# Substitutions in a minibinder against an Erysipelotrichia single-stranded DNA-binding protein

Target, single-stranded DNA-binding protein from Erysipelotrichia: MISDVFLTGRITKVLNKTTRYVEVERLVPDQGKYVVDNIPVSFWNKEPNSFFMKLNEGTLIVLRGRIQNEEQFGIIVIAEQLAVLGEKSLQPQGG

Starting binder: DESDYLLSESILDNFFERFERQLGRNGKRFFIEFLIRILRELLRAGFRRAMRRVIRMQRRVVRRRMGNDPEEMRMFRRELREVMREAQ

This is the structural model for those sequences.
Amino acid sequence: MISDVFLTGRITKVLNKTTRYVEVERLVPDQGKYVVDNIPVSFWNKEPNSFFMKLNEGTLIVLRGRIQNEEQFGIIVIAEQLAVLGEKSLQPQGG
Amino acid sequence: DESDYLLSESILDNFFERFERQLGRNGKRFFIEFLIRILRELLRAGFRRAMRRVIRMQRRVVRRRMGNDPEEMRMFRRELREVMREAQ
Repeated sequence: MISDVFLTGRITKVLNKTTRYVEVERLVPDQGKYVVDNIPVSFWNKEPNSFFMKLNEGTLIVLRGRIQNEEQFGIIVIAEQLAVLGEKSLQPQGG
Repeated sequence: DESDYLLSESILDNFFERFERQLGRNGKRFFIEFLIRILRELLRAGFRRAMRRVIRMQRRVVRRRMGNDPEEMRMFRRELREVMREAQ
């Protein structure tokens, strides 16, 4: 089917036991404003103990997934592949 | 631990295959744009070490997948140069 979604963004709040918000910043250099979209995302296996649900708030990720209509929440993204982009930010001074 | 799930060439190869399958003749150009978006996110986050590591990874994947495509190779090199200039 034609539903492929590619996102980069920061994991933020937990919506429920299998779903988190991912902040996706829209880069619009000609207008100078950065619009942030809060996209509900679940990992495909829907496990509350998945690595996705265990990632720290603020983690920068990249994902590929699909759109799914959830009756209670409307449109969500189901992440089928996901990777962490960054390093731990706790030691930026050259640890 | 976040380090256990770091971006890899295997993941990028899988992304490339999806772009080609879903976007046809435009897939390579859109894949390049997505690669650059990843670098800009790393730059905004200040993850300079990770950014350098990802650049090396992206160069290998791009050469492997698009090395015989001169227009796409030129696009990737141009876009990469611009991001690296911004990182200075």

All structures and outcomes described here were computed, and no affinity was measured.

## Trial 1: Q22M+R44M+A50H

In the starting binder, the first template, Q22 on helix 1 hydrogen-bonded to target D4, R44 on helix 2 grazed target E25 and L27, and A50 on helix 3 made a backbone hydrogen bond to target E87. Q22M+R44M+A50H ranked lower. M22 lay against target I2 instead, M44 only brushed E25, and H50 and the binder's R49 lost hold of E87. The missing hydrogen bonds may explain this, though no substitution can be singled out.

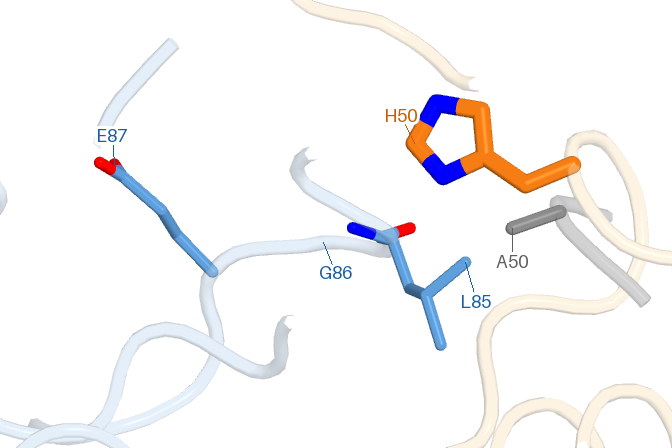
A50H near target L85, G86 and E87, with the old side chain gray, the new one orange and target residues blue. These views use one predicted model apiece and draw its polar contacts as dashes; the description keeps to bonds found in a majority of the models.

## Trial 2: R18S

R18, on helix 1, formed a salt bridge with target D4 and lay against target F6 and the like-charged R64. Serine gave a predicted loss. It hydrogen-bonded to R64 but reached neither D4 nor F6, so in this pose the salt bridge and packing probably outweighed any repulsion.

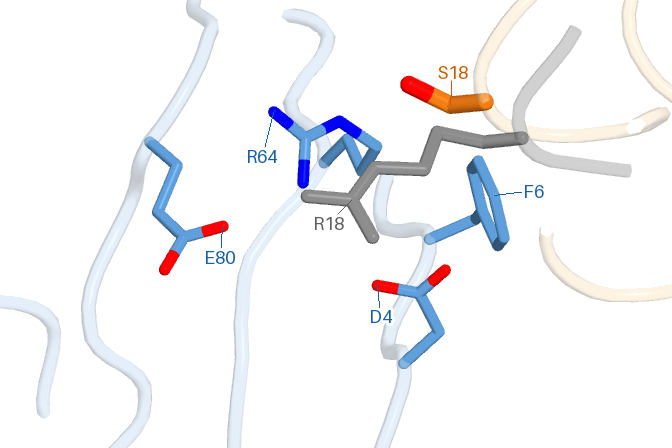
R18S with target D4, F6, R64 and E80.

## Trial 3: D1E+L7I+F15L

The binder's D1 had no lasting contact. On helix 1, L7 touched target A83 and L85 and bonded backbone to backbone with V84, while F15 covered target F6, V62, R64 and Q81. The combination was expected to reduce affinity. E1 and I7 behaved like their predecessors, but L15 no longer reached V62 or Q81, making the smaller side chain the likeliest cause.

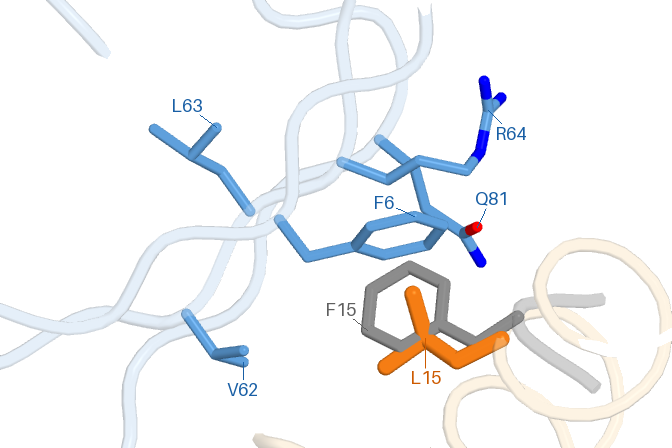
F15L with target F6, V62, L63, R64 and Q81.

## Trial 4: R44G

The binder's R44 made only glancing contact with target E25 and L27. Replacing it with glycine brought a large predicted loss, and no reliable pose emerged. Such light contacts do not explain that, although glycine's flexibility may have destabilized helix 2.

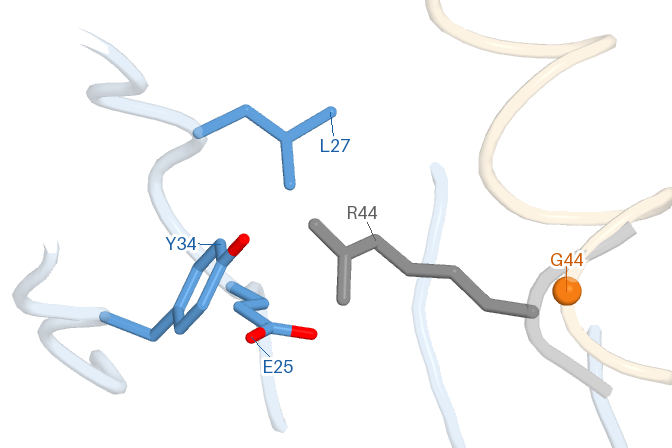
R44G, superimposed on the template's pose, with target E25, L27 and Y34.

## Trial 5: Y5W+E41N

Y5, early in helix 1, rested on target F51 and shared a backbone hydrogen bond with V84. E41, on helix 2, lay against target T8 and L60. The pair produced a predicted gain and became the template. W5 kept the old contacts and added target F43 and L82, while N41 hydrogen-bonded to T8 and stayed beside L60. Broader hydrophobic contact from the indole, or a neutral amide replacing a carboxylate next to a leucine, could each have helped.

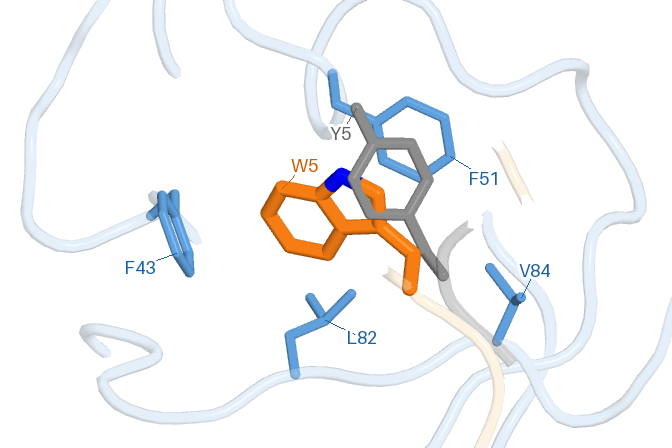
Y5W with target F43, F51, L82 and V84.

## Trial 6: F34I+A50L

F34, on helix 2, sat across target F6, L7, T8 and V62, whereas A50 now just skimmed target L85, G86 and E87. This variant ranked far lower and could not be placed with confidence. A branched isoleucine probably cannot cover the strand surface as a flat ring does, but L50 may share the blame.

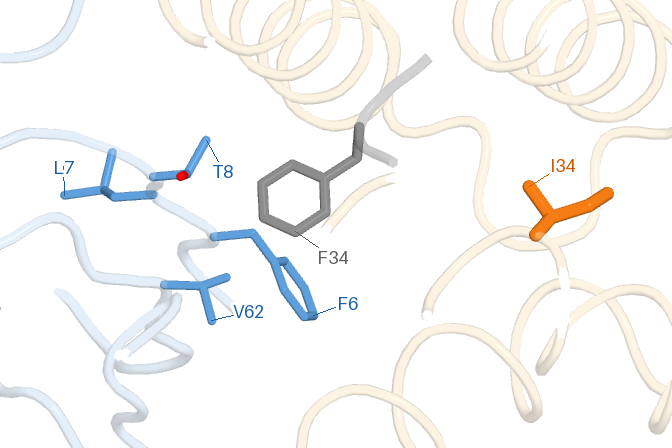
F34I, superimposed on the template's pose, with target F6, L7, T8 and V62.

## Trial 7: L6F+F15Y+R37S

The binder's L6 touched target V84, and its F15 spanned target F6, V62, L63, R64 and Q81. R37, on helix 2, lay along target T8 and L27 and formed a salt bridge with E25. The predicted loss was large, with no dependable pose. Extra bulk at 6, a hydroxyl in a snug site at 15 and removal of the salt bridge were all plausible causes.

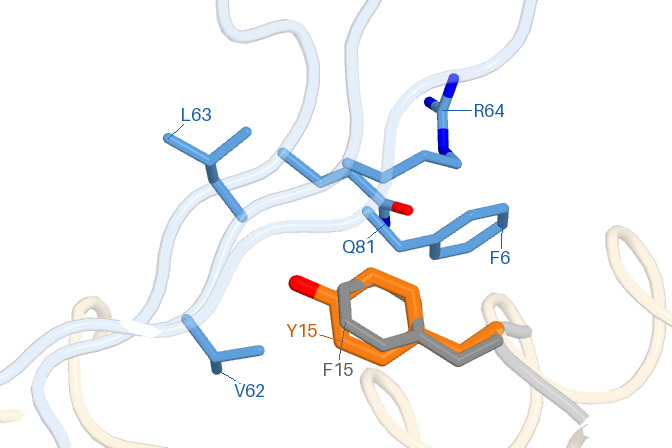
F15Y with target F6, V62, L63, R64 and Q81.

## Trial 8: N14D+F34W+F47Y

N14, on helix 1, grazed target Q81. The binder's F34 covered target F6, L7, T8 and V62, and F47, in the loop after helix 2, touched target L60 and K88. Together the substitutions ranked lower. D14 hydrogen-bonded to Q81 and Y47 added target G86, but W34 retained only V62, and the binder's F15 came off F6. The indole may have been too large to sit where phenylalanine had.

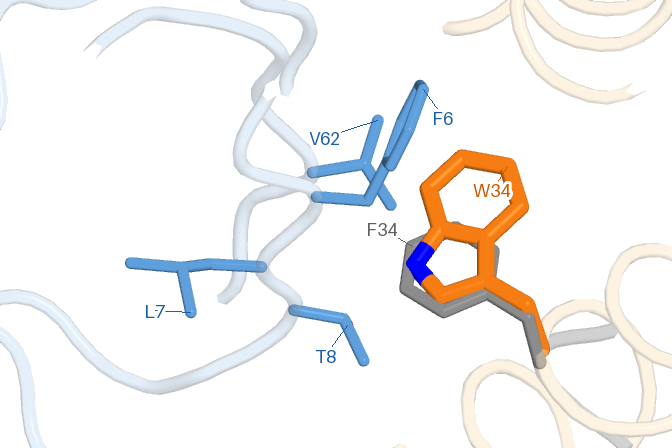
F34W with target F6, L7, T8 and V62.

## Trial 9: R18K

The binder's R18 still paired with target D4 and leaned on F6 and R64. Lysine was expected to reduce affinity. It kept the packing and remained close to the positive R64, but lost the salt bridge, apparently bearing the cost of the charge without its benefit.

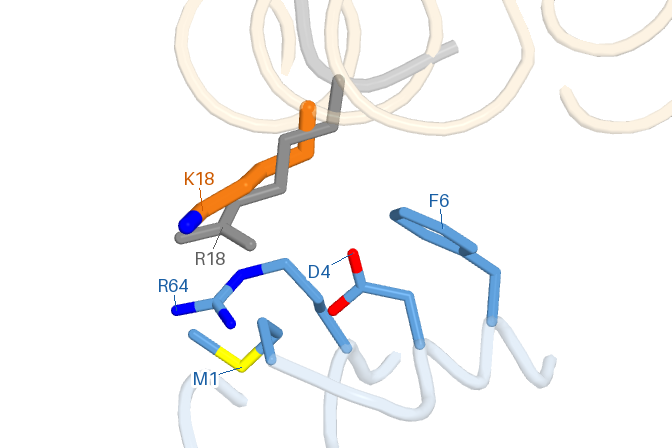
R18K with target M1, D4, F6 and R64.

## Trial 10: R18Q+Q22V+F34R

Here the binder's R18 was the partner of target D4, Q22 brushed target I2 and D4, and F34 lay over the strands around target T8 and V62. Changing them together led to a large predicted loss. Q18 touched only R64, V22 hardly met D4, and R34 kept only F6, while the binder's R37 and I38 left T8. A charge on this largely nonpolar patch, compounded by the lost salt bridge, was the likely trouble.

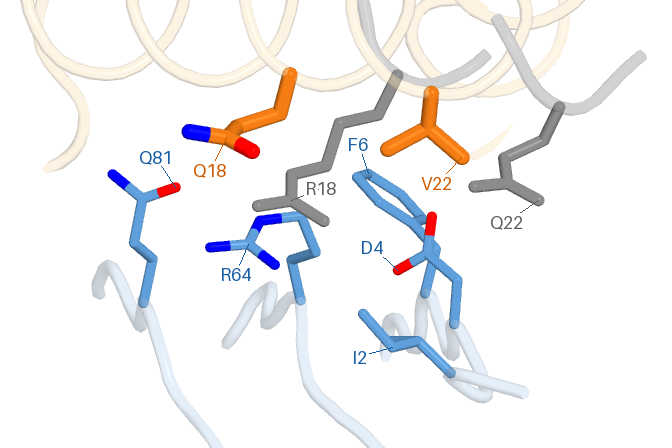
R18Q+Q22V with target I2, D4, F6, R64 and Q81.

## Trial 11: R18Q+F34Y+N41F

In the template, R18 bridged to target D4, F34 contacted target F6, L7, T8 and V62, and N41 hydrogen-bonded to target T8. The variant ranked lower. Y34 made hydrogen bonds to T8 and the backbone of L7 but left V62, and F41 spread over target T8, G9, R10, L60 and L85. These additions seemingly did not offset the loss of the salt bridge with Q18 and of the asparagine's hydrogen bond.

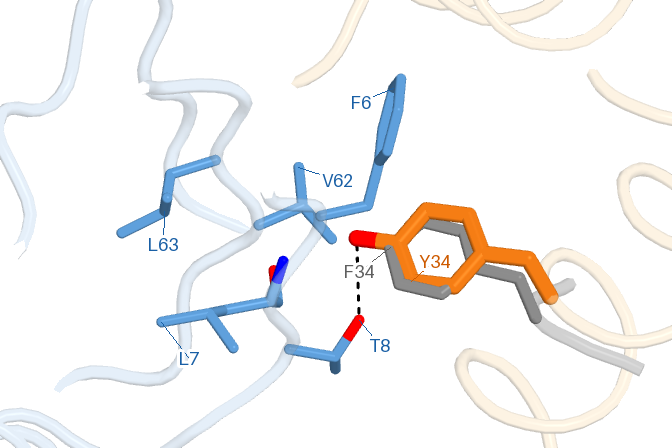
F34Y with target F6, L7, T8, V62 and L63.

## Trial 12: N14H+I38Y+G46T

The binder's N14 lightly touched target Q81, I38 on helix 2 nestled against target T8, V62 and L85, and G46 in the loop had no persistent contact. The set was expected to reduce affinity greatly and yielded no trustworthy pose. Tyrosine may have crowded the isoleucine's site, though threonine could also have strained a turn suited to glycine.

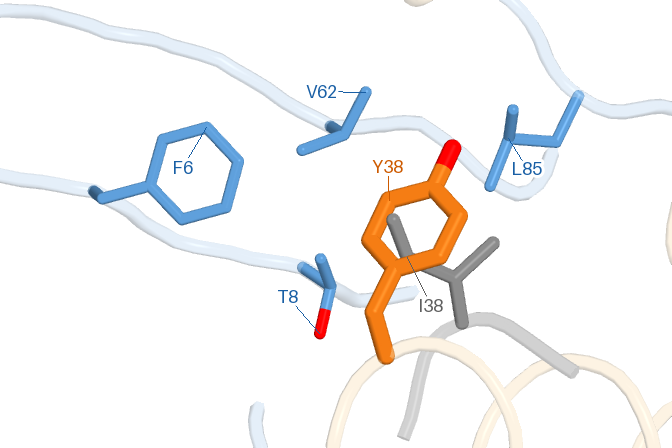
I38Y with target F6, T8, V62 and L85.

## Trial 13: L6M+F15L

The binder's L6 rested on target V84, and its F15 reached across target F6, V62, L63, R64 and Q81. The result was a predicted loss. M6 kept V84, while L15 held only F6 and R64. As in trial 3, leucine seemed too small for this site in this pose.

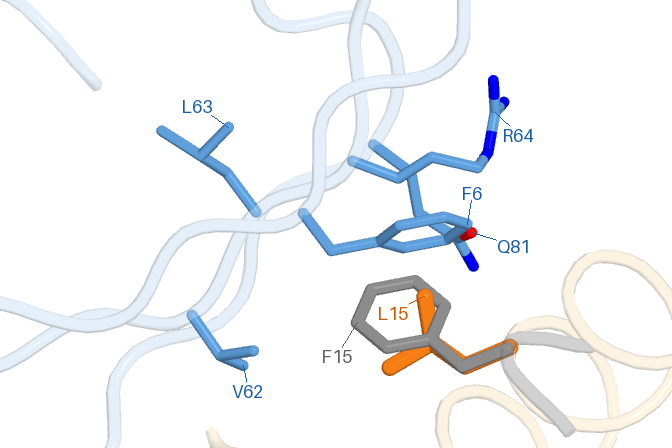
F15L with target F6, V62, L63, R64 and Q81.

## Trial 14: L7I+S8L+R18S

On helix 1, L7 touched target A83 and L85 and bonded to the V84 backbone, S8 had no regular partner, and R18 held its salt bridge to target D4. This combination ranked higher and was carried forward as the template.

The binder shifted on the target. L8 met target V62, I7 lay on target L82 and A83, and S18 only skimmed target D4 and F6. The binder's own D4 took over hydrogen bonding to the V84 backbone, its S10 bonded to target Q81, and its W5 left target F43, F51 and V84. A new hydrophobic side chain at 8 may have encouraged the move, but it was not tested alone. Serine at 18, unfavorable by itself earlier, was at least tolerated in this arrangement.

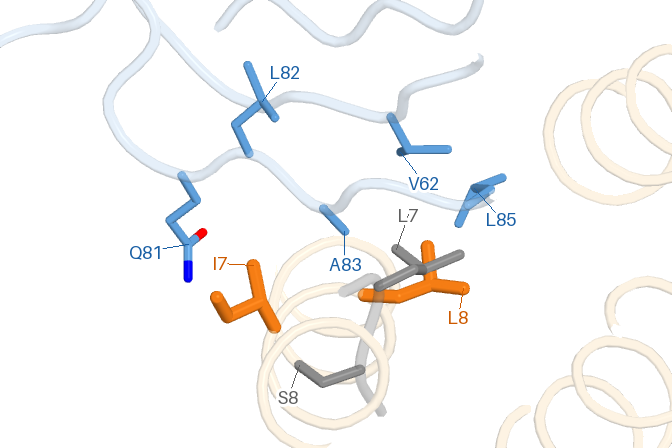
L7I+S8L, with the previous binder superimposed on the variant's pose, beside target V62, Q81, L82, A83 and L85.

## Trial 15: F15H

After the shift, the binder's F15 touched only target F6. Histidine was expected to enhance affinity, and this variant became the template. H15 also touched only F6, so the contacts do not explain the gain. A smaller, more polar ring may suit a position that was now less enclosed.

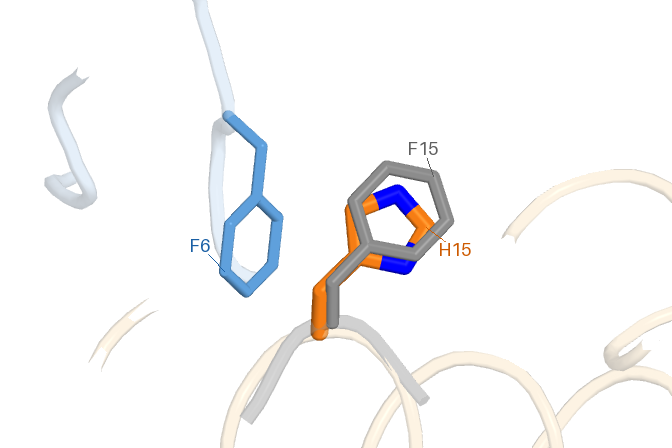
F15H with target F6.

## Trial 16: F47V

The binder's loop residue F47 lay against target L60, G86, E87 and K88. With valine, the design ranked lower. V47 lost L60 and made only faint contact with L85, E87 and K88, suggesting that it was too short to span the gap.

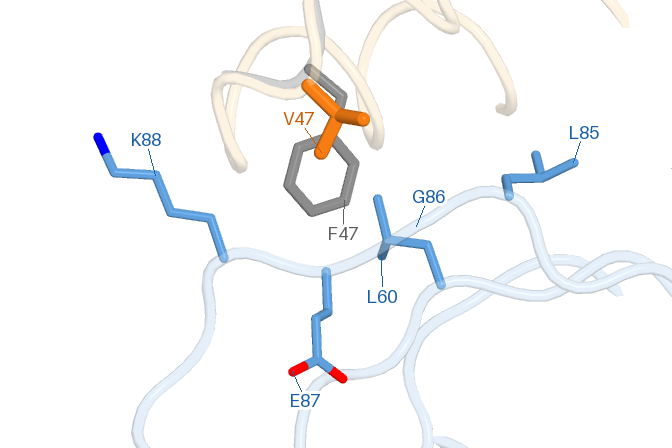
F47V with target L60, L85, G86, E87 and K88.

## Trial 17: I38Y

The binder's I38 now sat against target T8 and V62. Tyrosine caused a large predicted loss, leaving no credible pose. This substitution alone was therefore enough to disrupt the modelled complex, probably because its long ring could not fit between helix 2 and the strands.

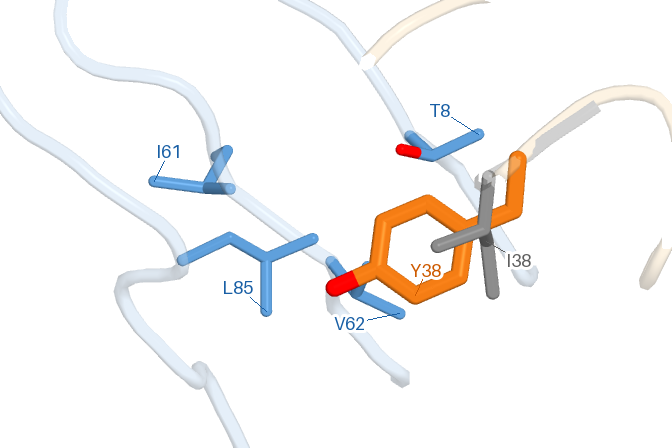
I38Y, superimposed on the template's pose, with target T8, I61, V62 and L85.

## Trial 18: D4N+W5F

The binder's D4 touched target V84 and hydrogen-bonded to its backbone, while W5 merely grazed target L85. The ranking was essentially unchanged, and the template was kept. N4 preserved the hydrogen bond and F5 had no consistent contact. It appeared that the bond needed no charge, and that the tryptophan mattered little after the shift.

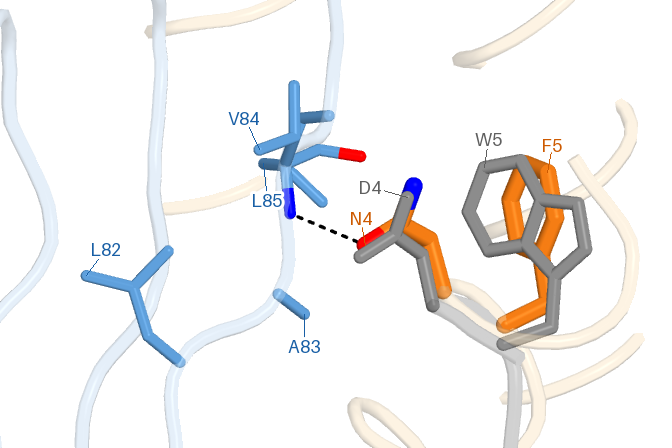
D4N+W5F with target L82, A83, V84 and L85.

## Trial 19: D4V+N14Y

The binder's D4 bonded to the backbone of target V84, and its N14 now lay against target F6 and R64 and hydrogen-bonded to Q81. This pair ranked far lower, with no convincing placement on the target. Valine has no side-chain group for hydrogen bonding, and tyrosine may have overfilled the asparagine's site, so either could have been responsible.

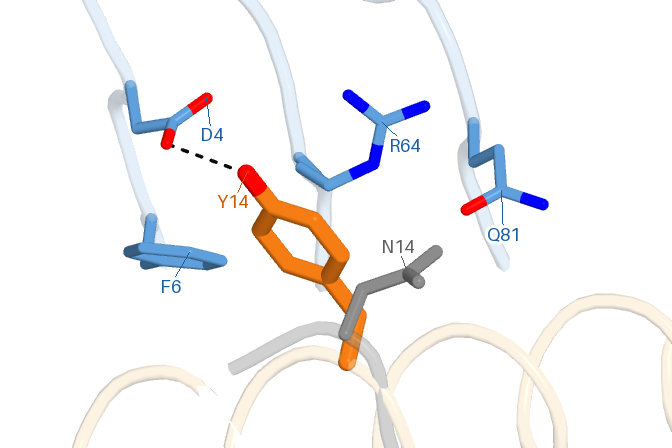
D4V+N14Y, shown at binder position 14 with target D4, F6, R64 and Q81.

## The final design and what the target wants

The best design came from trial 15 and carried Y5W+L7I+S8L+F15H+R18S+E41N. It ranked far higher than the starting binder, and its interface was predicted with confidence.

Final binder: DESDWLILESILDNHFESFERQLGRNGKRFFIEFLIRILRNLLRAGFRRAMRRVIRMQRRVVRRRMGNDPEEMRMFRRELREVMREAQ

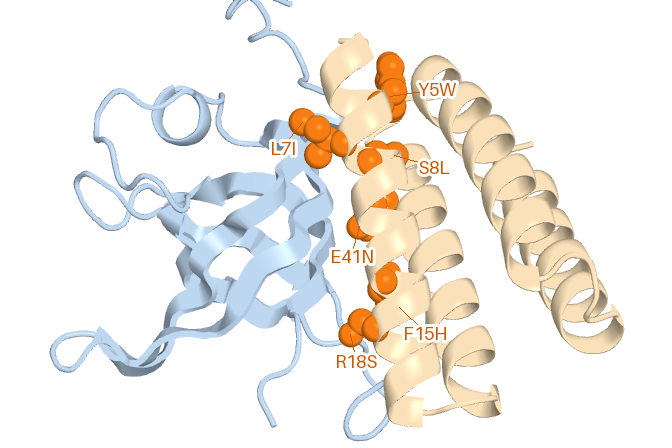
The final complex, with the target pale blue, the binder pale orange and the side chains that differ from the start as orange spheres.

The predictions favored hydrophobic side chains of well-matched size over the target's strands, around F6, T8, L60, V62 and L82 to L85. Helix 1 of the binder supplied the aliphatic I7, L8 and I11, the last reaching from target F6 to L82, while H15 and F19 rested on F6. Helix 2 supplied F34, I38 and L42. Position 38 favored isoleucine over tyrosine, and loop position 47 favored phenylalanine over valine. Phenylalanine also looked best at 34, although every alternative came with other substitutions.

Around this core, the models favored small hydrogen-bonding side chains: aspartate or asparagine at binder position 4 for the target's V84 backbone, S10 and N14 for target Q81, and N41 for target T8. The binder's R37 and R44 engaged target E25, through its backbone and a salt bridge respectively.

Some preferences depended on the pose. The original arrangement favored phenylalanine at 15 and arginine at 18, whereas the shifted one preferred histidine at 15 and accepted serine at 18. The predictions argued most directly against tyrosine at 38, glycine at 44 and valine at 47, and more tentatively against a charge at 34, a bulky ring at 14 or a nonpolar residue at 4.